# Minibinder interface with a LysR substrate-binding domain

The target was a LysR substrate-binding domain-containing protein from Actinomycetes.

Target sequence: MTDPQDPLPEVTEGRADLAVVVRPRGRLHEGIHFVHLLDDPYRAILPTGHRLAAKRVLDLTDLAGEPWVRGDGPGPCLDAVVEGCAAAGFSPDFVVESEDYATAQGFVAAGLGISLIPAMGLTNRHPGVVVRKVRKPEPIRVIHAAVRETSLDRPALRGLLAALGDVPMRSRPRTSGLGPDARTAPA

Starting binder sequence: MSAEFKGFDQPIKIVVKRDEENGFDYLDIRPADSDSGEPLLRILLDSDGGAELLDLFVDSLLHKLASQ

All structures and binding outcomes described here were predicted by computer, not measured.

## The third strand and its neighbours

Step 1 changed leucine 44 to valine in the binder's third strand, and predicted affinity rose. Leu44 had rested against target Pro7, Glu10 and Ala19 while its backbone hydrogen-bonded to those of target Leu18 and Val20. Valine kept all of this and added target Ala16, and binder Asp46 gained a hydrogen bond to the backbone of target Val22. A short, beta-branched side chain suits a strand and may have let the chains sit together more closely. This design became the incumbent.

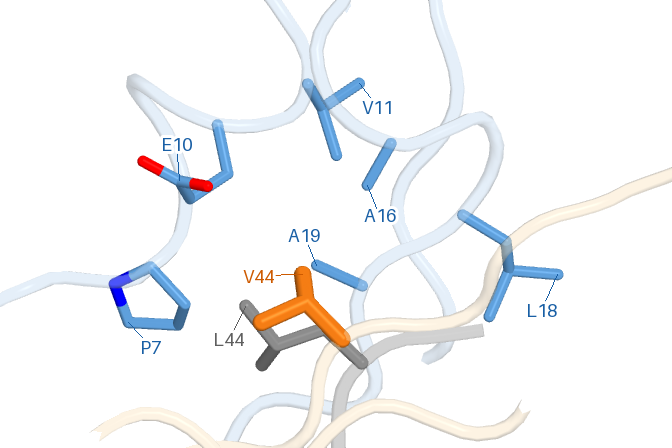
Leucine 44 to valine, with the old side chain gray, the new one orange, and target Pro7, Glu10, Ala16 and Ala19 among the residues in blue. Only one of the repeated predictions is pictured each time, with dashes for its possible hydrogen bonds; the text follows the consensus of the predictions, so the two can differ.

Step 2 swapped the next strand residue, leucine 45, to phenylalanine. The modelled interaction was about as strong as before, and the incumbent stayed. Both side chains lay against target Val20, so the larger ring appeared to fit without finding another partner.

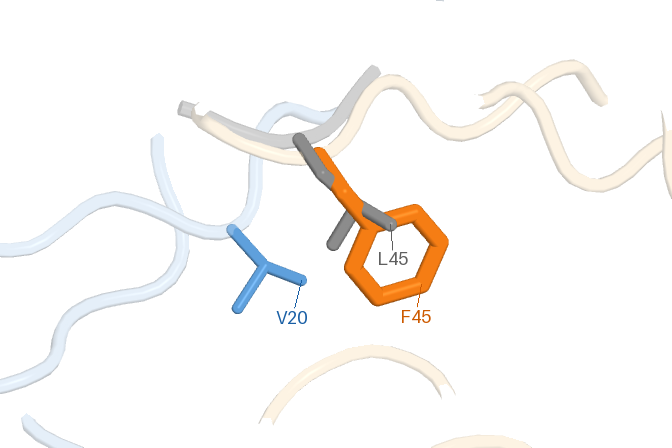
Leucine 45 to phenylalanine, beside target Val20.

Step 3 combined lysine 6 to arginine, valine 44 to alanine and leucine 61 to arginine, for a predicted loss. Ala44 kept the backbone pairing but no longer reached target Pro7 or Ala16. Arg6, in a loop, gave up a faint contact with target Gly159, while Arg61 on the helix met target Ala163 and Val167. The binder shifted, and its Asp48 lost a hydrogen bond to the backbone of target Cys77. Underfilling position 44 was a plausible cause, though the swaps were not tested separately.

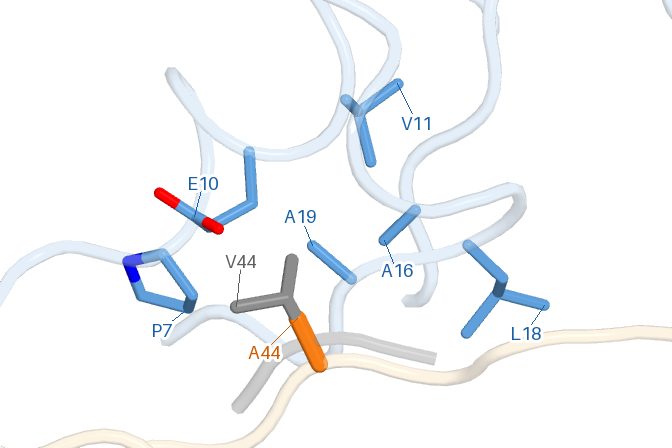
Valine 44 to alanine, with target Pro7, Glu10, Ala16 and Ala19.

Step 4 paired glycine 7 to aspartate with phenylalanine 24 to tyrosine, and was expected to reduce affinity. On the second strand, Tyr24 kept the ring's contacts with target Gln5, Asp6, Pro7 and Glu10 and added a hydrogen bond to the Asp6 backbone. Binder Asp7, like the glycine, only grazed target Pro155 and Ala156. The binder moved and again lost its bond to target Cys77, which may have outweighed the new one.

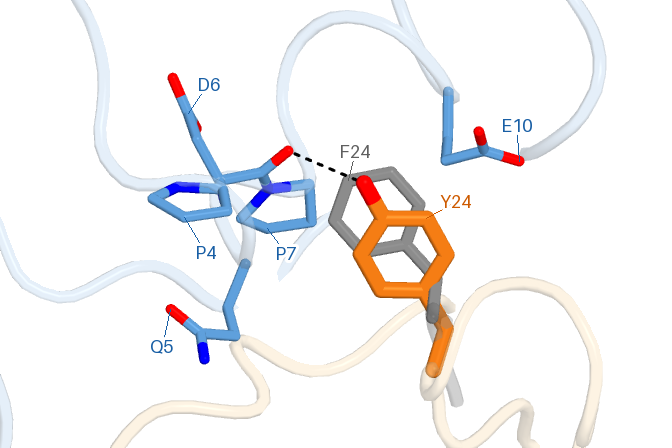
Phenylalanine 24 to tyrosine, near target Pro4, Gln5, Asp6, Pro7 and Glu10.

Step 5 changed asparagine 22 to tryptophan, valine 44 to tyrosine and aspartate 46 to leucine. The modelled interaction got weaker. Trp22 reached target Thr2, but Tyr44 lost target Pro7 and Ala19, and Leu46 traded the hydrogen bonds to target Val20 and Val22 for nonpolar contact with Val22. In the altered pose, binder Phe24 and Tyr26 both let go of target Glu10. The swaps together seemed to disturb the end of the paired strand.

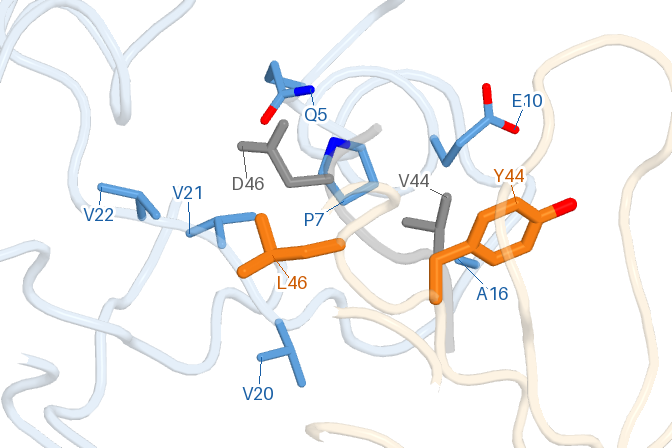
Valine 44 to tyrosine and aspartate 46 to leucine, with target Pro7, Glu10, Ala16 and Val20 to Val22.

Step 6 introduced aspartate 25 to asparagine and leucine 41 to methionine, a pair predicted to boost binding. On the third strand, Met41 retained leucine's contacts with target Asp17, Ala156 and Leu160 and also reached Leu157, as a longer, flexible nonpolar chain might. Binder position 25 had no lasting target contact in either form. That made methionine the likelier contributor, although removing a negative charge could also have mattered. Both swaps entered the incumbent.

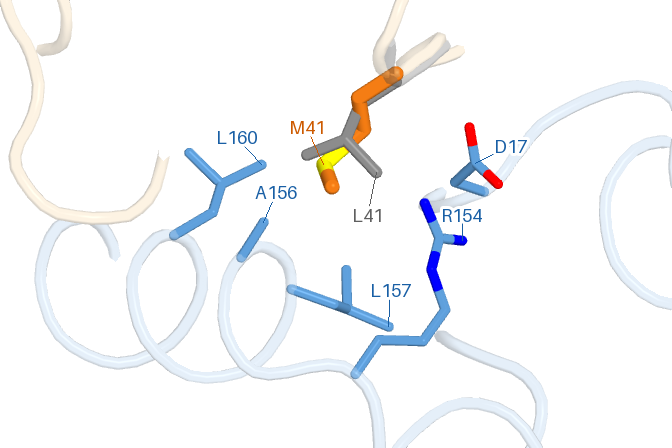
Leucine 41 to methionine, among target Asp17, Arg154, Ala156, Leu157 and Leu160.

## The helix and the loop leading into it

Step 7 brought together aspartate 46 to methionine, glutamate 52 to tyrosine and lysine 64 to isoleucine. Predicted affinity hardly moved, and none was kept. Met46 held the backbone pairing with target Val20 and touched Val22 and Ile143, but lost the hydrogen bond to Val22. On the helix, position 52 moved from target Tyr101 and Gly121 to Thr123, and Ile64 exchanged a salt bridge with target Asp166 for contact with Leu164. New nonpolar contacts in the shifted pose may have roughly offset the losses.

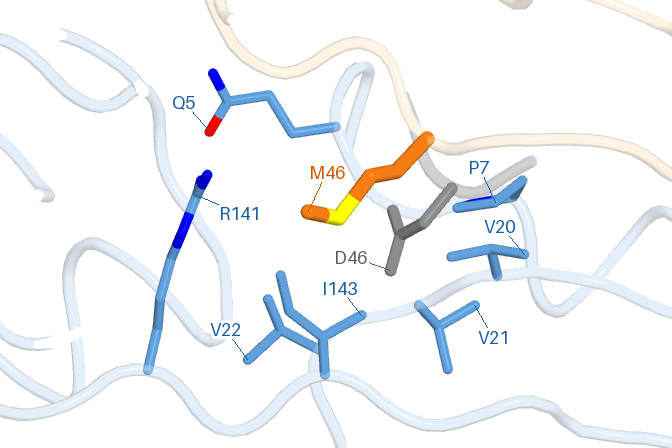
Aspartate 46 to methionine, with target Pro7, Val20, Val21, Val22 and Ile143.

Step 8 changed leucine 56 to tryptophan and phenylalanine 57 to tryptophan, both on the helix, and predicted affinity fell. Trp56 met only the leucine's partners, target Leu38 and Met120. Trp57 gained target Leu38 and Val167 but left Val20 and Ile143, while binder Phe5, Asp46 and Leu53 also lost contacts. Adjacent indole rings were probably too bulky for this hydrophobic surface.

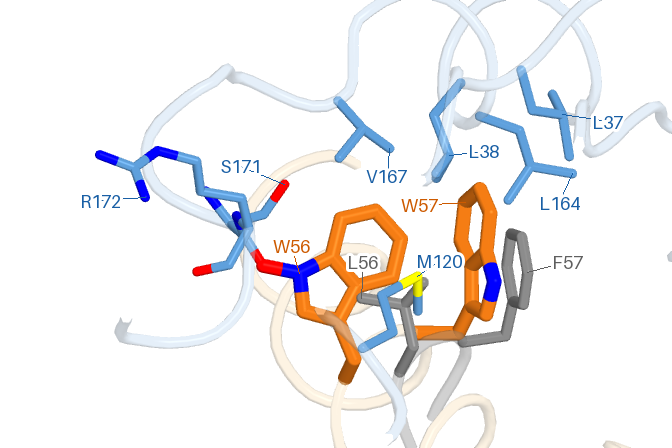
Leucine 56 and phenylalanine 57 to tryptophan, near target Leu37, Leu38, Met120, Leu164 and Val167.

Step 9 swapped glycine 49 to isoleucine in the loop before the helix, with no clear predicted gain or loss. Glycine had only skimmed target Cys77, Tyr101 and Arg141, whereas isoleucine settled on target Val20 and Val21. Binder Glu52 gained a salt bridge to target Arg141, but binder Leu53 came off Val20, suggesting that one nonpolar side chain had displaced another. The incumbent kept its glycine.

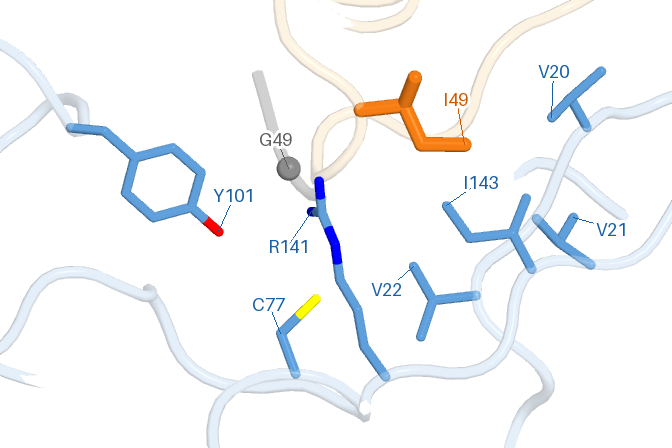
Glycine 49 to isoleucine, with target Val20, Val21, Cys77, Tyr101 and Arg141.

## The outer loops and the strand's flank

Step 10 made two swaps, glutamate 21 to aspartate and leucine 40 to asparagine, which were predicted to diminish binding. Direct contacts did not explain this: loop position 21 had no stable target contact, and strand position 40 only brushed target Asp17 and Arg154 either way. Binder Leu53 lost target Val20 while binder Ser60 gained Val167. Asparagine's lower preference for strands may have played a part.

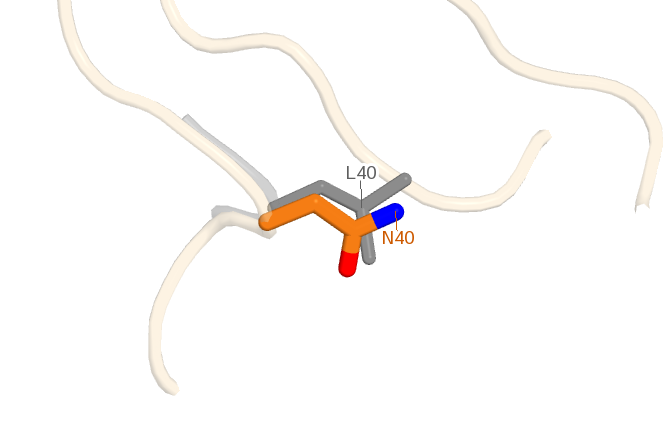
Leucine 40 to asparagine, with no target residue near enough to draw.

Step 11 changed glycine 7 to serine and asparagine 22 to glutamate, both in loops, and the modelled interaction weakened. Ser7 made firmer contact with target Ala156, and Glu22 lay loosely by target Pro4 and Gln5, so the contacts offered no clear cause. Lost glycine flexibility, which would also fit step 4, was one possibility. Another was extra negative charge near the target's acidic N-terminal stretch.

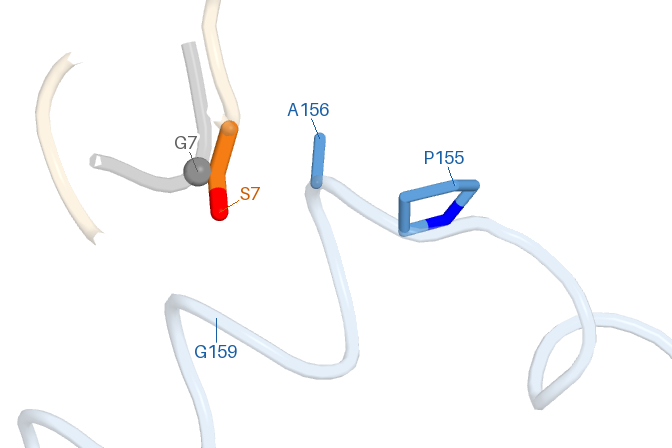
Glycine 7 to serine, beside target Pro155, Ala156 and Gly159.

In step 12, phenylalanine 5 to glutamine and serine 47 to methionine gave a predicted loss. Phe5 had covered target Gly159, Leu160 and Ala163, and Ser47 had touched target Pro4, but neither replacement held a contact. Binder Asp46 also lost its hydrogen bonds to target Val20 and Val22 and its contact with Val21. Either the missing ring or the loosened strand end could have been responsible.

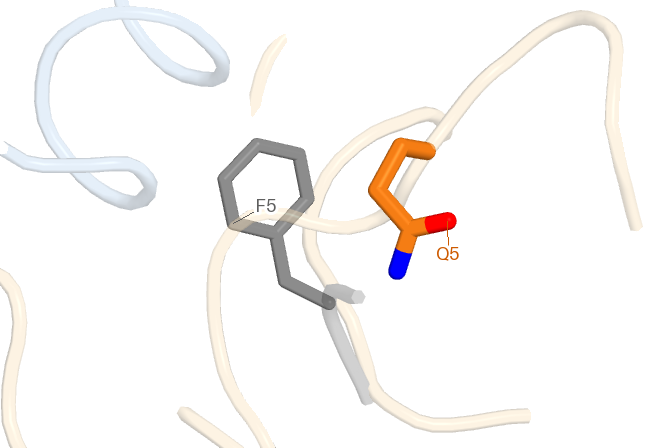
Phenylalanine 5 to glutamine, with the old binder laid onto the new pose and no target residue close enough to show.

Step 13 shortened isoleucine 43 to valine on the third strand, and predicted affinity dropped. Isoleucine had spanned target Leu18 and Leu160, whereas valine, one carbon smaller, reached only Leu18. Binder Leu61 picked up Leu160 and binder Ser60 met target Val167, apparently without compensating. This single swap suggested that position 43 needed enough length to bridge the target's strand and helix.

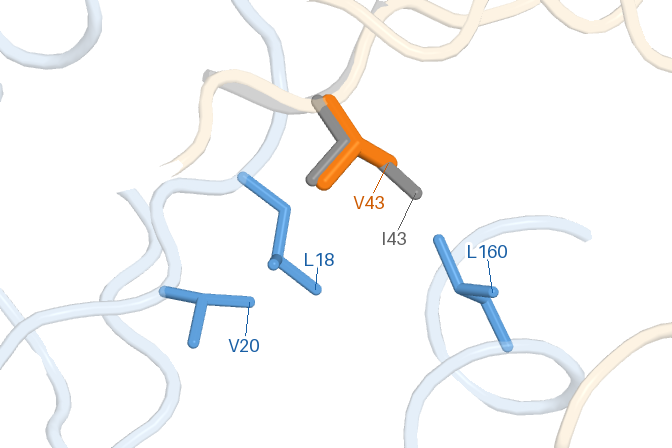
Isoleucine 43 to valine, with target Leu18, Val20 and Leu160.

## The helix's C-terminal face

Step 14 combined phenylalanine 5 to glutamate, glycine 49 to isoleucine and lysine 64 to arginine, and was expected to enhance affinity. Arg64 kept lysine's salt bridge to target Asp166 and its contact with Ala163, and extended to Ala162. The binder repositioned, and its Ser60 and His63 formed hydrogen bonds to the target's Ala163 backbone and Arg170, respectively. Ile49 lay against target Val20 and Ile143 as binder Leu53 left Val20, and binder Met41 added target Arg154.

Glu5 had no persistent target contact, so the ring at that position was dispensable in this combination. Closer engagement of the helix may have driven the predicted gain, but no swap could be credited individually, and Ile49 alone had been neutral. All three passed into the incumbent.

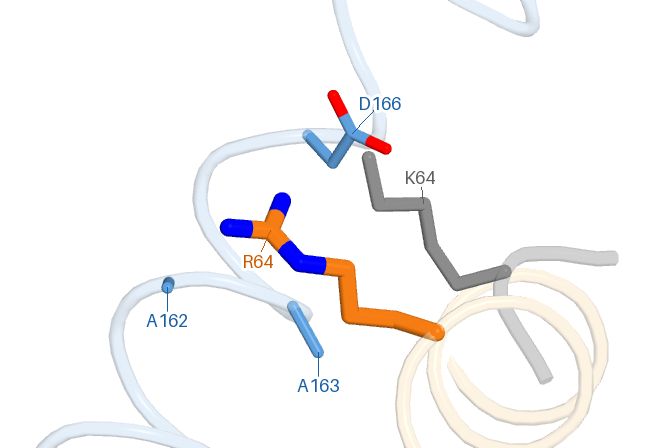
Lysine 64 to arginine, beside target Ala162, Ala163 and Asp166.

Step 15 changed leucine 40 to aspartate, leucine 56 to aspartate and leucine 65 to valine. The modelled interaction became weaker. Leu56 had leaned on target Val167, while Asp56 merely grazed target Met120. Asp40 stayed peripheral, and Val65 lost the leucine's faint contacts. Binder Phe8, Met41 and Phe57 parted from target Ala156, Arg154 and Val167, respectively. A carboxylate facing a nonpolar surface was a likely cost, though the other swaps may have shared it.

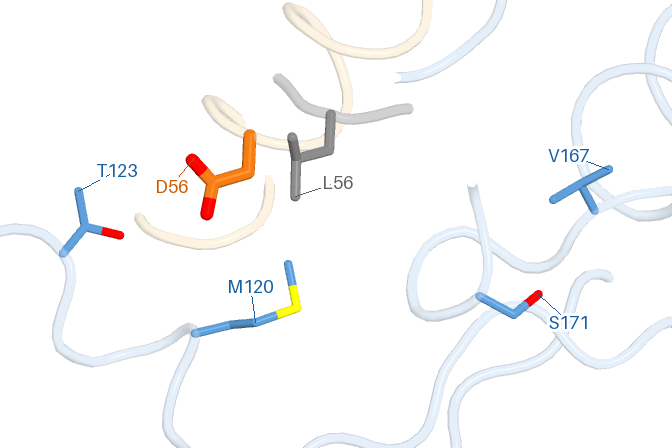
Leucine 56 to aspartate, with target Met120, Thr123, Val167 and Ser171.

## The strand pairing and its surroundings

Step 16 swapped valine 44 to isoleucine, and predicted affinity fell. Isoleucine kept all of valine's partners, but binder Phe24 lost target Glu10, and binder Asp46 and Asp48 lost hydrogen bonds to target Val22 and Arg141. A new salt bridge from binder Glu52 to Arg141 evidently did not make up for this. As the Val22 bond had also been absent with leucine, even one extra carbon at position 44 seemed to unsettle neighbouring contacts.

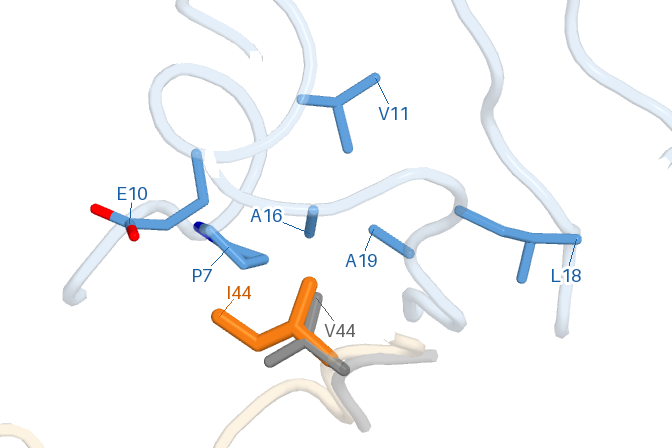
Valine 44 to isoleucine, among target Pro7, Glu10, Ala16 and Ala19.

Step 17 changed aspartate 9 to glutamate, which left predicted binding essentially level and the incumbent in place. The swap preserved the charge at a loop position where neither residue consistently touched the target.

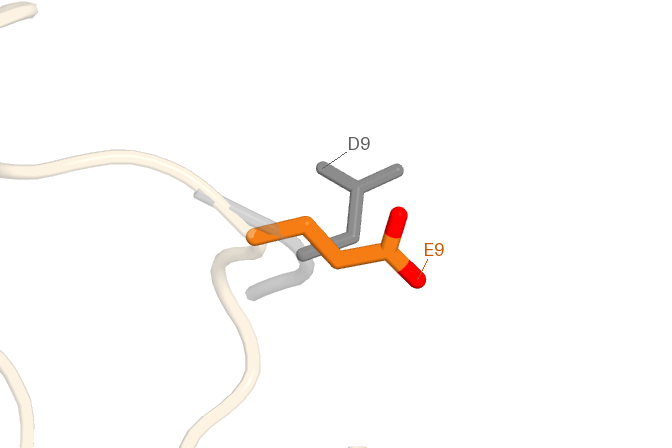
Aspartate 9 to glutamate, with no target residue within drawing distance.

Step 18 introduced valine 44 to threonine, aspartate 48 to threonine and arginine 64 to proline, and the predicted loss was large. Thr44, shaped like valine but polar, lost target Pro7. Thr48 left target Cys77, although it added a hydrogen bond to Arg141. Pro64 gave up target Ala162, Ala163 and the Asp166 salt bridge, and the shifted binder lost its bond to target Val22. Since step 7 had lost that salt bridge without a net penalty, helix disruption by proline or polarity at position 44 may have mattered more.

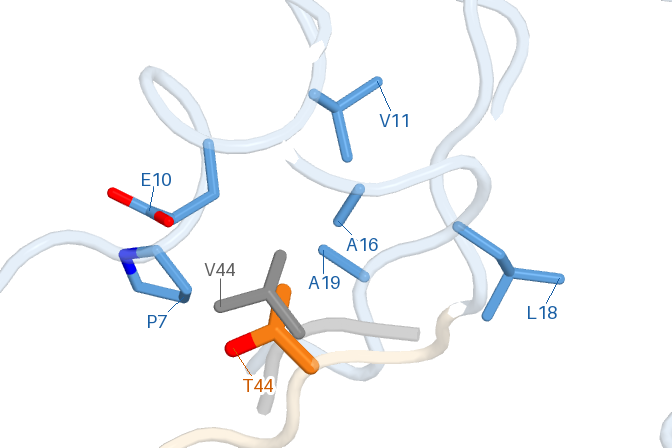
Valine 44 to threonine, with target Pro7, Glu10, Ala16 and Ala19.

## The interface as a whole

The best design was the incumbent from step 14, with a confidently modelled interface and far stronger predicted binding than the start. It carried phenylalanine 5 to glutamate, aspartate 25 to asparagine, leucine 41 to methionine, leucine 44 to valine, glycine 49 to isoleucine and lysine 64 to arginine.

Final binder sequence: MSAEEKGFDQPIKIVVKRDEENGFNYLDIRPADSDSGEPLMRIVLDSDIGAELLDLFVDSLLHRLASQ

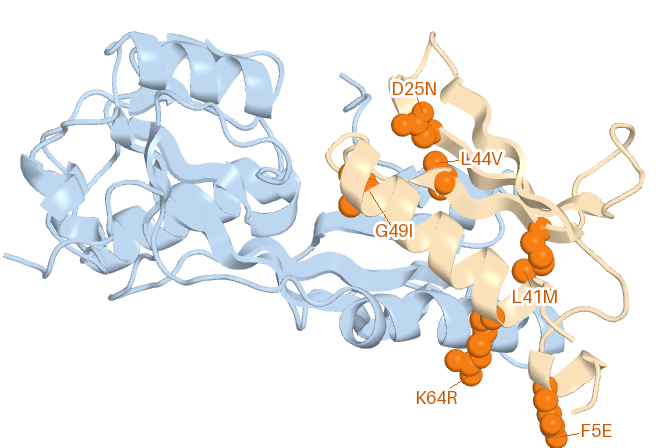
The final complex, with the target pale blue, the binder pale orange and side chains that differ from the start as orange spheres.

The predictions favored a binder strand whose residues 42, 44 and 46 paired with the backbone of target Asp17, Leu18 and Val20. Side-chain size mattered along it: valine outperformed leucine and isoleucine at 44, isoleucine outperformed valine at 43, and position 45 accepted leucine or phenylalanine. Flexible, nonpolar Met41 reached target Leu157 and Leu160, Asp46 hydrogen-bonded to target Val22, and the aromatic Phe24 and Tyr26 engaged target Glu10.

Beyond the strand, the favored design placed nonpolar residues at 49, 53, 56, 57 and 61 against the target surface around Val20, Met120, Leu164 and Val167. Polar Ser60 and His63 and positively charged Arg64 met target Ala163, Arg170 and Asp166. On the less certain evidence of combined swaps, the predictions argued against alanine, tyrosine or threonine at 44, paired tryptophans at 56 and 57, aspartate at 56, polar replacements for Leu40, replacing Gly7, and proline in the helix.